Nanobody substitutions against a Saccharopolyspora AcrR regulator

The binder covers a mostly helical surface of an AcrR family transcriptional regulator from Saccharopolyspora, where hydrophobic side chains lie among charged ones and loops flank the helices.

Target: MSRGYHHGELRAALVRAARELIAERGVAEFSVAEVARRCAVSSAAPYRHFADRNALLAAVALSVAHELHDEVTAATARHTDPARRLADAAAAYTGYLIRHGTGLPTVFAGPLRGDRFPELRTAGRELTDEYLSLCFAVSPSAERALLLLEQLLTQAHGYATFYLDGVLSMQGYDLDVVTAKSAEAALTTINGSRLS

Starting nanobody: QVQLQESGGGVVGPGGSLRLACAFSGRTSDINLYAWFRQTPGEERDFVAAISEVKGRTSYGDFVEGRFTITRDNAKNTVNLQMNFLKPEDTADYYCAAREFYFLIPIKDYWGQGTQVTVSS

Here is the predicted structure of the unmutated complex.
């Protein structure tokens, strides 16, 4: 089945298909040819929009960074208490991964470091600064804030993985319940970091 | 790669002020966090202050008690520490640091060589 694309539609479709492939299989299984097949276009068509594989990966990574940043900002806007805001940011990470797949963060493991993708670097710095600022508000030092960030993201990722693997669904939990449990666990970790 | 050079250390009397500067050279586009630490002989380093690159959010060690201010000067590519109401216990080597990130993950630390601050009675 062939599909016609209007102005700009193909680029967006290619990014969506690449996101789906990475979410399903991880970045290692990603190929531009498979993306083209999913969009019902020729294997040459993606290269009108993306110079190479890494340019398409960078577009995917950029969309992930922006989407997560927007969700964190929305989640943290609901409260003023610093510990609650940080817990909600961790839960936003859980919810994002459940909706979009835990394979999607593997796009950042690829060779996208360096100077080639300045928009991606800017988006990454802004997302990182959002989480760092939240951790500073509850931590006595930069070193403690960094450790807390690592712990919270690891924990939040674990909730998403266990949900998608079916472990948590045996208890009848839905997305909202798992996200709330992730926030509650984050508060416990935050309070524990303050005691040590 | 980032290189850091501290300046502004010296000897002052109790209650005096000093301004430390840390000049950065090289590629700073991957740095999200700048900090000052201090160390006395035989002790582990103490966290003094930190500032985030984008929003400029700050954090201070408890012993600072409002006496120090960290700032980032993007035009001069420096991170500065204004130290007021200095006490003898503030005597230490002061180090600036920068931390490189790749999306939420700290991947490398850069340290200066230090500048000595001595507060003599």
């Amino acid at each position: 089945m062939s599909r016609g694309y209007h102005h700009g539609e193909l680029r967006a479709a290619l990014v969506r298909a690449a996101r789906e492939l990475i979410a399903e299989r991880g970045v290692a299984e990603f190929s531009v040819a498979e993306v083209a097949r999913r969009c019902a276009v020729s294997s040459a068509a993606p290269y009108r929009h993306f110079a190479d594989r890494n340019a398409l990966l960078a577009a995917v990574a950029l969309s992930v960074a922006h989407e997560l940043h927007d969700e964190v900002t929305a989640a943290t806007a609901r409260h003023t208490d610093p510990a609650r805001r940080l817990a909600d940011a961790a839960a936003a990470y859980t919810g994002y991964l459940i909706r979009h797949g835990t394979g999607l963060p593997t796009v950042f493991a690829g060779p996208l470091r360096g100077d080639r993708f300045p928009e991606l670097r800017t988006a990454g710095r802004e997302l990182t600064d959002e989480y760092l600022s939240l951790c500073f508000a509850v931590s006595p030092s930069a070193e403690r804030a960094l450790l807390l960030l690592e712990q919270l993201l690891t924990q939040a990722h674990g909730y998403a993985t266990f949900y998608l693997d079916g472990v948590l669904s045996m208890q009848g939990y839905d997305l909202d319940v798992v996200t709330a449990k992730s926030a509650e666990a984050a508060l416990t970790t935050i309070n524990g970091s303050r005691l040590s | 790669q980032v290189q850091l050079q501290e300046s502004g250390g010296g000897v002052v009397g109790p209650g005096g002020s000093l301004r430390l500067a840390c000049a950065f050279s090289g590629r700073t586009s991957d740095i999200n966090l700048y900090a000052w630490f201090r160390q006395t002989p035989g002790e582990e380093r103490d966290f003094v202050a930190a500032i985030s690159e984008v929003k400029g959010r700050t954090s201070y060690g408890d012993f600072v008690e409002g006496r120090f201010t960290i700032t980032r000067d993007n035009a001069k590519n420096t991170v500065n520490l204004q130290m007021n109401f200095l006490k003898p216990e503030d005597t230490a080597d002061y180090y600036c640091a920068a931390r490189e990130f790749y999306f939420l993950i700290p991947i490398k630390d850069y340290w200066g060589q230090g500048t000595q601050v001595t507060v003599s009675s």

Numbering is sequential along each chain, with no antibody scheme applied. Every substitution is in the nanobody, and each mutant is compared with the baseline, the best design so far. All structures and outcomes are computed predictions about the interface, not measurements.

Problem: What does F101L do in CDR3?

Solution: It is predicted to diminish binding and is dropped. F101 rests against target T128, L132 and L146, whereas leucine misses L132. The smaller side chain probably underfills this largely hydrophobic patch.

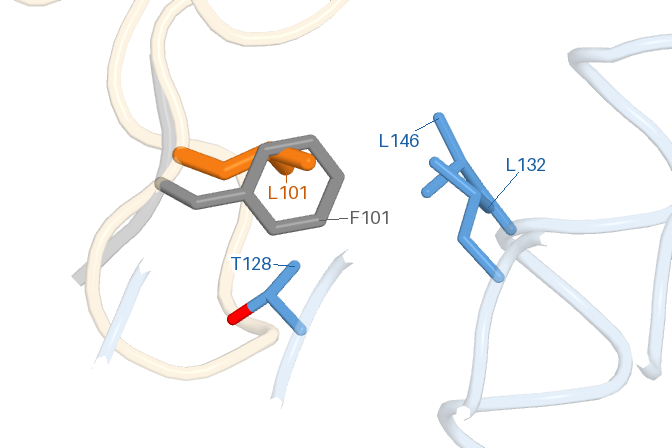
F101L near target T128, L132 and L146, with the old side chain gray, the new one orange and target residues blue. In every panel, a dashed line is a polar contact in that particular model; some don't hold up in repeat predictions, and the text doesn't count them.

Problem: How does E53I in CDR2 fare?

Solution: It outperforms in silico and becomes the baseline. The salt bridge to target R125 disappears, but the backbone at 53 now hydrogen-bonds to target D129, and binder V54 reaches target E126. Removing a negative charge may help the loop settle against these acidic residues.

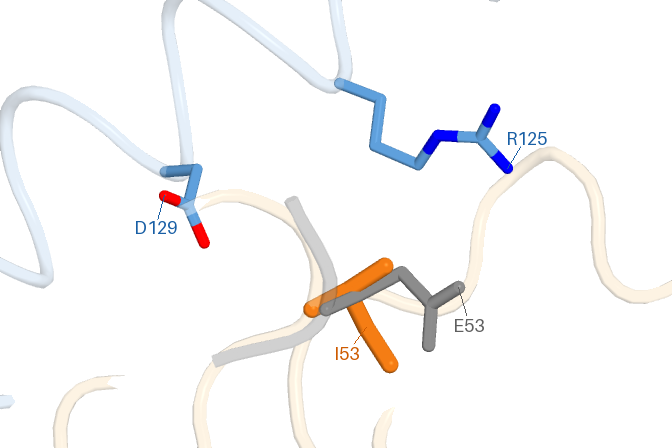
E53I near target R125 and D129.

Problem: What follows from R27Y + S52G, in CDR1 and CDR2?

Solution: Predicted binding is essentially unchanged, so the baseline stays. Tyrosine gives up the salt bridge to target D115 but also removes a positive charge near target R121. Glycine loses the serine's hydrogen bond to target D129, and the bond from binder I53 goes too. Either these contacts matter little or the changes offset each other.

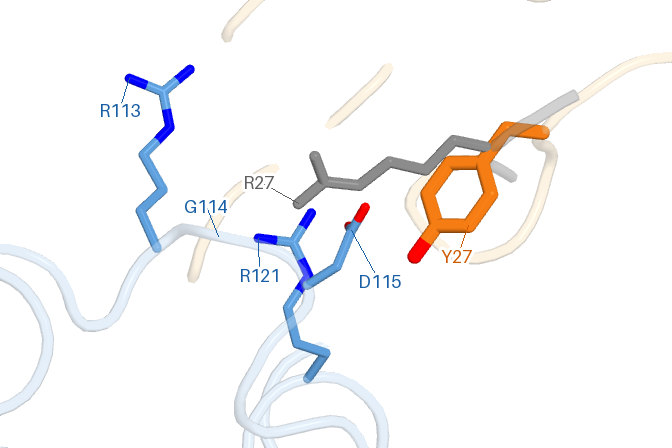
R27Y near target R113, D115 and R121.

Problem: How does S59N + Y102W, in CDR2 and CDR3, compare?

Solution: The pair is predicted to boost binding and is carried forward. S59 hydrogen-bonds to the backbone of target A142, while the longer asparagine bonds to the backbone of F136, S139 and S141. Tryptophan exchanges tyrosine's contacts with target V107 and F108 for L112 and L120, keeping R113. An amide suits exposed backbone and a broad ring suits leucines, but the credit cannot be divided.

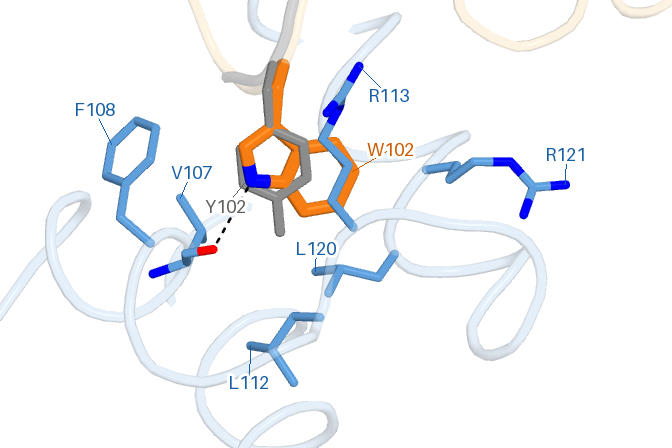
Y102W near target V107, F108, L112, R113 and L120.

Problem: What happens with F101V?

Solution: This mutant underperforms by a wide margin in silico and is discarded. Valine retains target T128 but reaches neither L132 nor L146. Together with the leucine result, this suggests that the cost grows as the side chain shrinks.

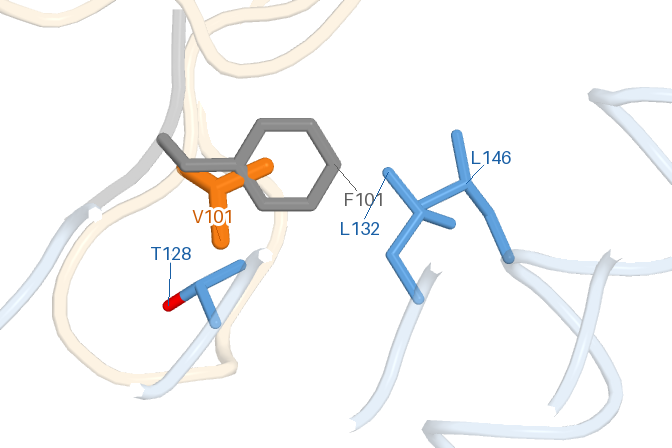
F101V near target T128, L132 and L146.

Problem: What is the effect of S52P in CDR2?

Solution: It is predicted to diminish binding sharply, and serine stays. The hydrogen bond to target D129 vanishes, and proline finds no stable partner. Binder N32 also loses its hold on the target's R125 backbone and T128. Since the glycine mutant loses the D129 bond without evident harm, proline's rigid backbone is the likelier cause.

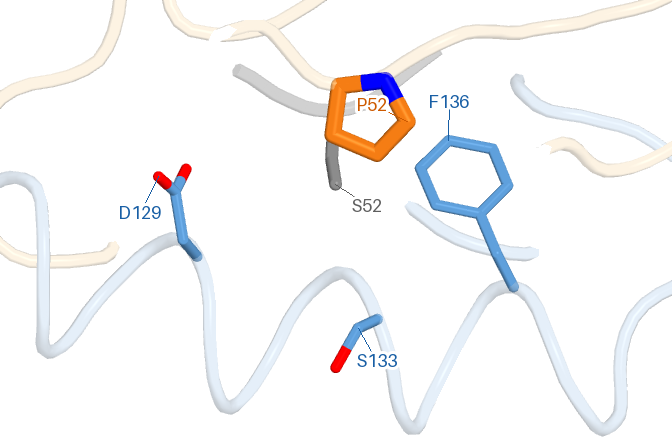
S52P near target D129, S133 and F136.

Problem: What about S52T?

Solution: It performs on a par with the baseline in silico and is not adopted. Threonine hydrogen-bonds to target S133 instead of D129 and touches L132 and F136. This looks like an even trade, and again the D129 side-chain bond appears dispensable.

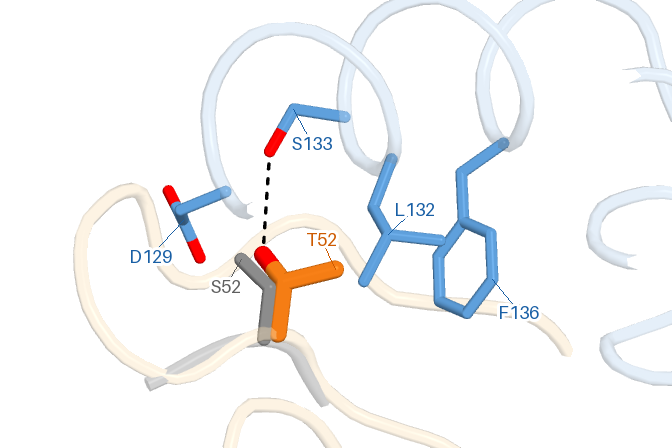
S52T near target D129, L132, S133 and F136.

Problem: How does N32Q in CDR1 fare?

Solution: Predicted binding holds steady, and asparagine remains. Both amides hydrogen-bond to the backbone of target R125 and lie against R125 and T128, so the extra methylene seems to be accommodated without benefit.

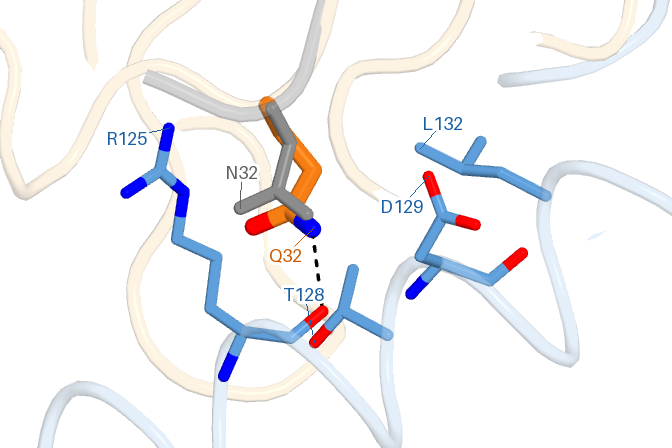
N32Q near target R125 and T128.

Problem: What does L33I + I53A + R57S do across CDR1 and CDR2?

Solution: This mutant outperforms in silico and becomes the baseline. L33 touches target F136, whereas isoleucine also reaches L132 and L146, the hydrophobic patch shared with binder F101. Serine adds a hydrogen bond to target S133, which arginine only leans against. Alanine preserves the backbone bond to target D129, suggesting that position 53 needs no bulk. The backbones of binder T28 and S29 also gain bonds to target R125. No substitution can be credited alone.

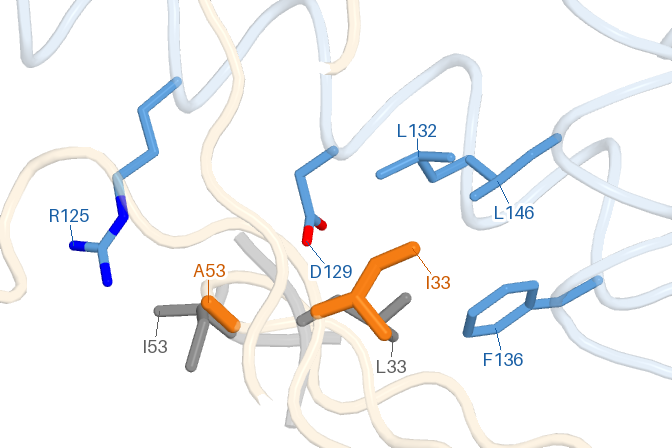
L33I and I53A near target R125, D129, L132, F136 and L146.

Problem: What follows from S29R in CDR1?

Solution: It leaves predicted binding about level and is set aside. Arginine gains a salt bridge to target D115 but replaces a hydrogen bond to target R121 with a nearby like charge. Attraction and repulsion may cancel, while the backbone bond to target R125 persists.

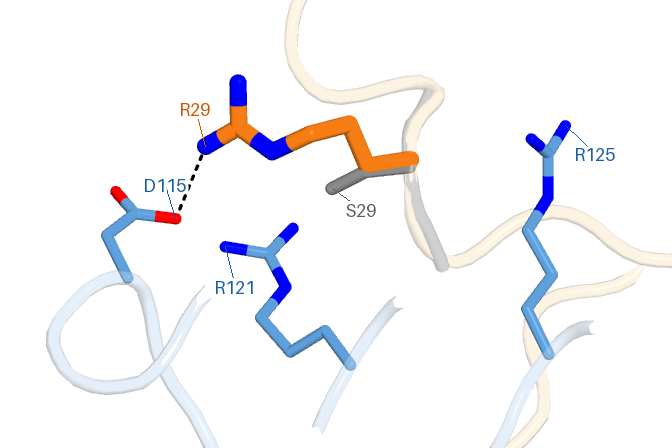
S29R near target D115, R121 and R125.

Problem: How does N59I in CDR2 compare?

Solution: It matches the baseline in silico, so N59 stays. Asparagine's hydrogen bonds to the backbone of target F136, S139, S141 and A142 give way to nonpolar contact with F136, S139, P140 and S141. Covering this loop apparently serves as well as bonding to it.

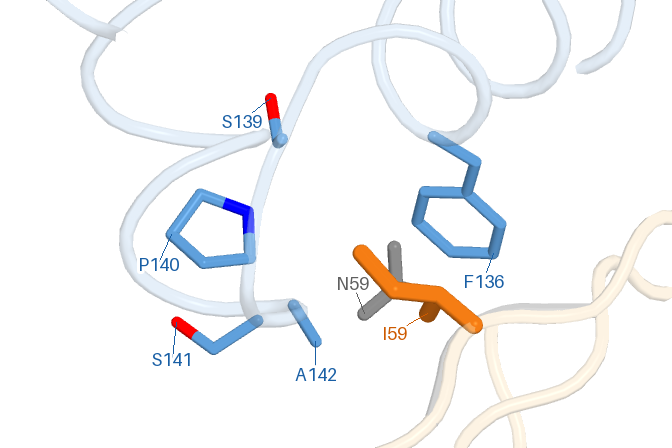
N59I near target F136, S139, P140, S141 and A142.

Problem: What happens when I33L + S57R + N59S restores the starting residues at those positions?

Solution: The combination is predicted to diminish binding and is rejected. Leucine loses target L132, arginine loses the hydrogen bond to target S133, and serine touches target F136 without asparagine's backbone bonds. The result supports I33, S57 and N59 as a group without showing which matters most.

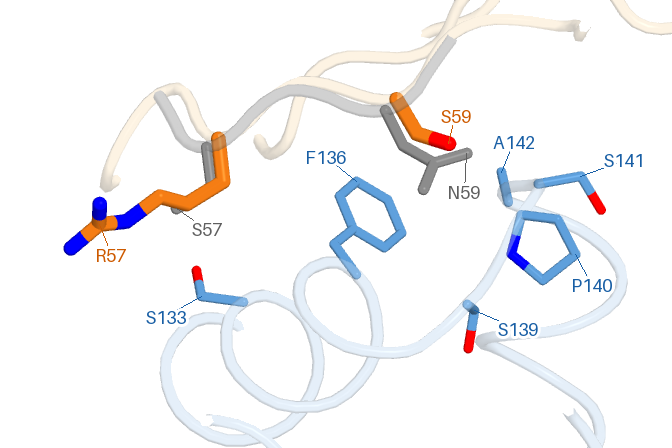
N59S and S57R near target S133, F136, S139 and S141.

Problem: What is the effect of R27H + S29E in CDR1?

Solution: No appreciable change in binding is predicted, and the baseline stands. Histidine replaces the salt bridge to target D115 with a hydrogen bond. Glutamate lies against target R121, losing serine's hydrogen bond without forming a salt bridge. The backbone bond to target R125 survives, which may explain the tolerance at 29.

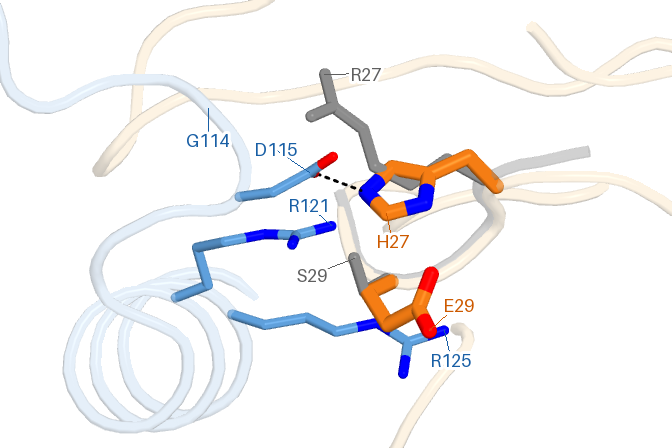
R27H and S29E near target D115, R121 and R125.

Problem: How does F101L + W102E in CDR3 fare?

Solution: It underperforms in silico and is dropped. Leucine again misses target L132. Glutamate forms a salt bridge with target R113 but gives up tryptophan's contacts with L112 and L120 and its bond to the F108 backbone. Because F101L is unfavorable alone, the share due to W102E is uncertain.

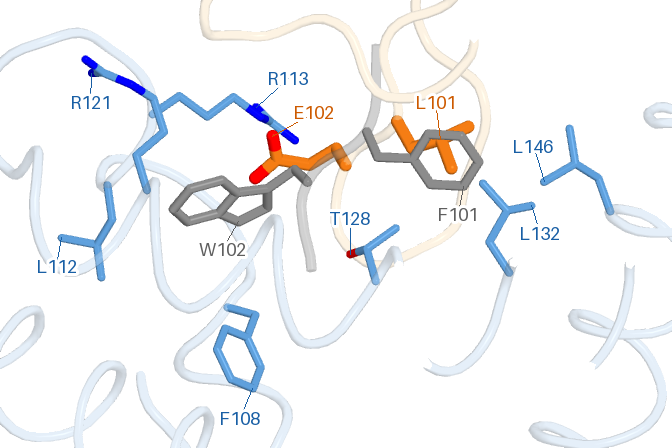
F101L and W102E near target F108, L112, R113, L132 and L146.

Problem: What does N59T + W102F do in CDR2 and CDR3?

Solution: In silico it is comparable to the baseline and is not kept. Threonine retains contact with target F136 and S141 and a bond to the S139 backbone. Phenylalanine loses target L120 and the F108 backbone bond, but lies against F108, L112 and R113. Both smaller residues seem to preserve enough coverage.

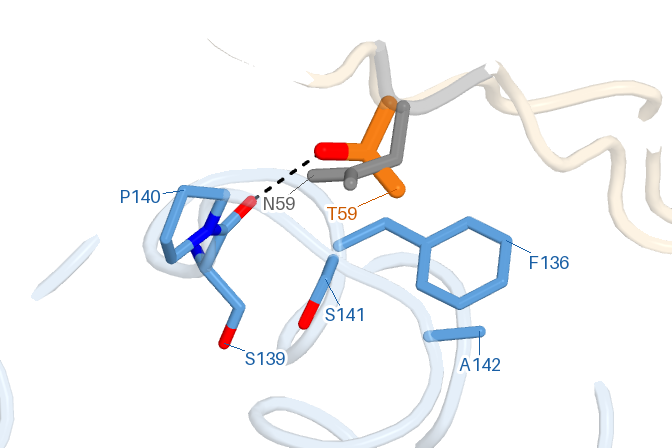
N59T near target F136, S139 and S141.

Problem: What follows from N59M + F101L + I107E, in CDR2 and CDR3?

Solution: Predicted binding barely moves, and the baseline is retained. Methionine trades asparagine's hydrogen bonds for contact along target F136 and S139 through A142. Leucine keeps only target L146. Binder I107 simply touches target R113, whereas glutamate forms salt bridges with R113 and R121. M59, E107 or both may compensate for F101L, though neither is tested alone.

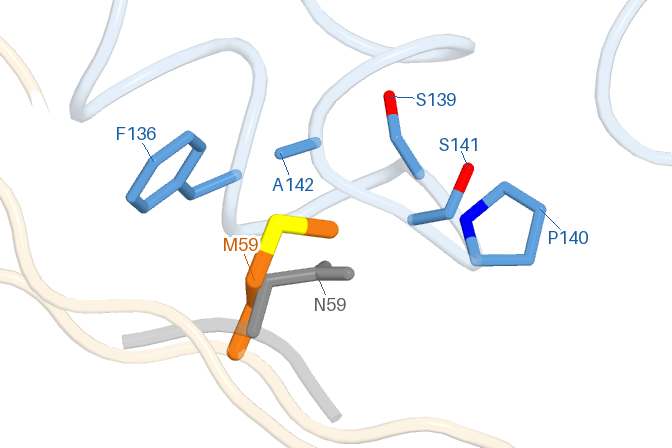
N59M near target F136, S139, P140, S141 and A142.

The best design carries L33I + E53A + R57S + S59N + Y102W and far outperforms the starting nanobody in silico, with a confidently predicted interface.

Final nanobody: QVQLQESGGGVVGPGGSLRLACAFSGRTSDINIYAWFRQTPGEERDFVAAISAVKGSTNYGDFVEGRFTITRDNAKNTVNLQMNFLKPEDTADYYCAAREFWFLIPIKDYWGQGTQVTVSS

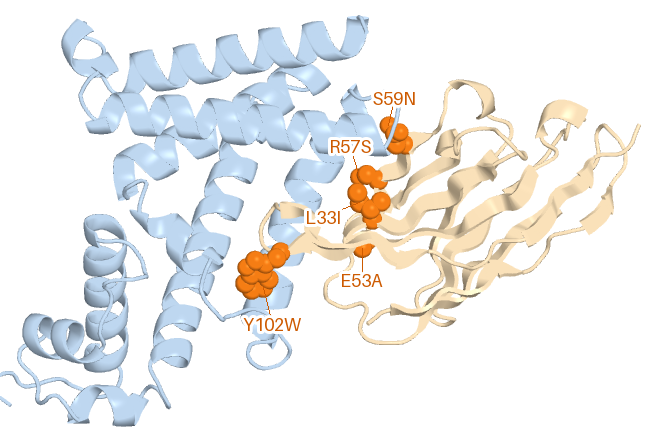
The final complex, with the target pale blue, the binder pale orange and side chains that differ from the start as orange spheres.

Against this target, the predictions favor filling the hydrophobic patch around target L132, F136 and L146. The clearest preference is phenylalanine at binder position 101, with I33 alongside it. Binder L104, never varied, lies against target L127, Y131 and L153. An aromatic residue at binder 102, tryptophan or phenylalanine, suits target L112 and R113.

In CDR2, the predictions favor an uncharged residue at 53, whose backbone bonds to target D129, and, as part of a group, serine at 57 facing target S133. Position 59 accepts asparagine or a side chain such as isoleucine that covers the target loop at S139 to S141. Serine or threonine serves at 52. CDR1 holds target R125 largely through backbone bonds, with either amide fitting at 32 and varied side chains tolerated at 27 and 29.

The predictions argue against shrinking F101, placing proline at 52, or counting on salt bridges alone: removing the one at 53 accompanies a computed gain, while no mutant whose new side chain adds one beats its baseline.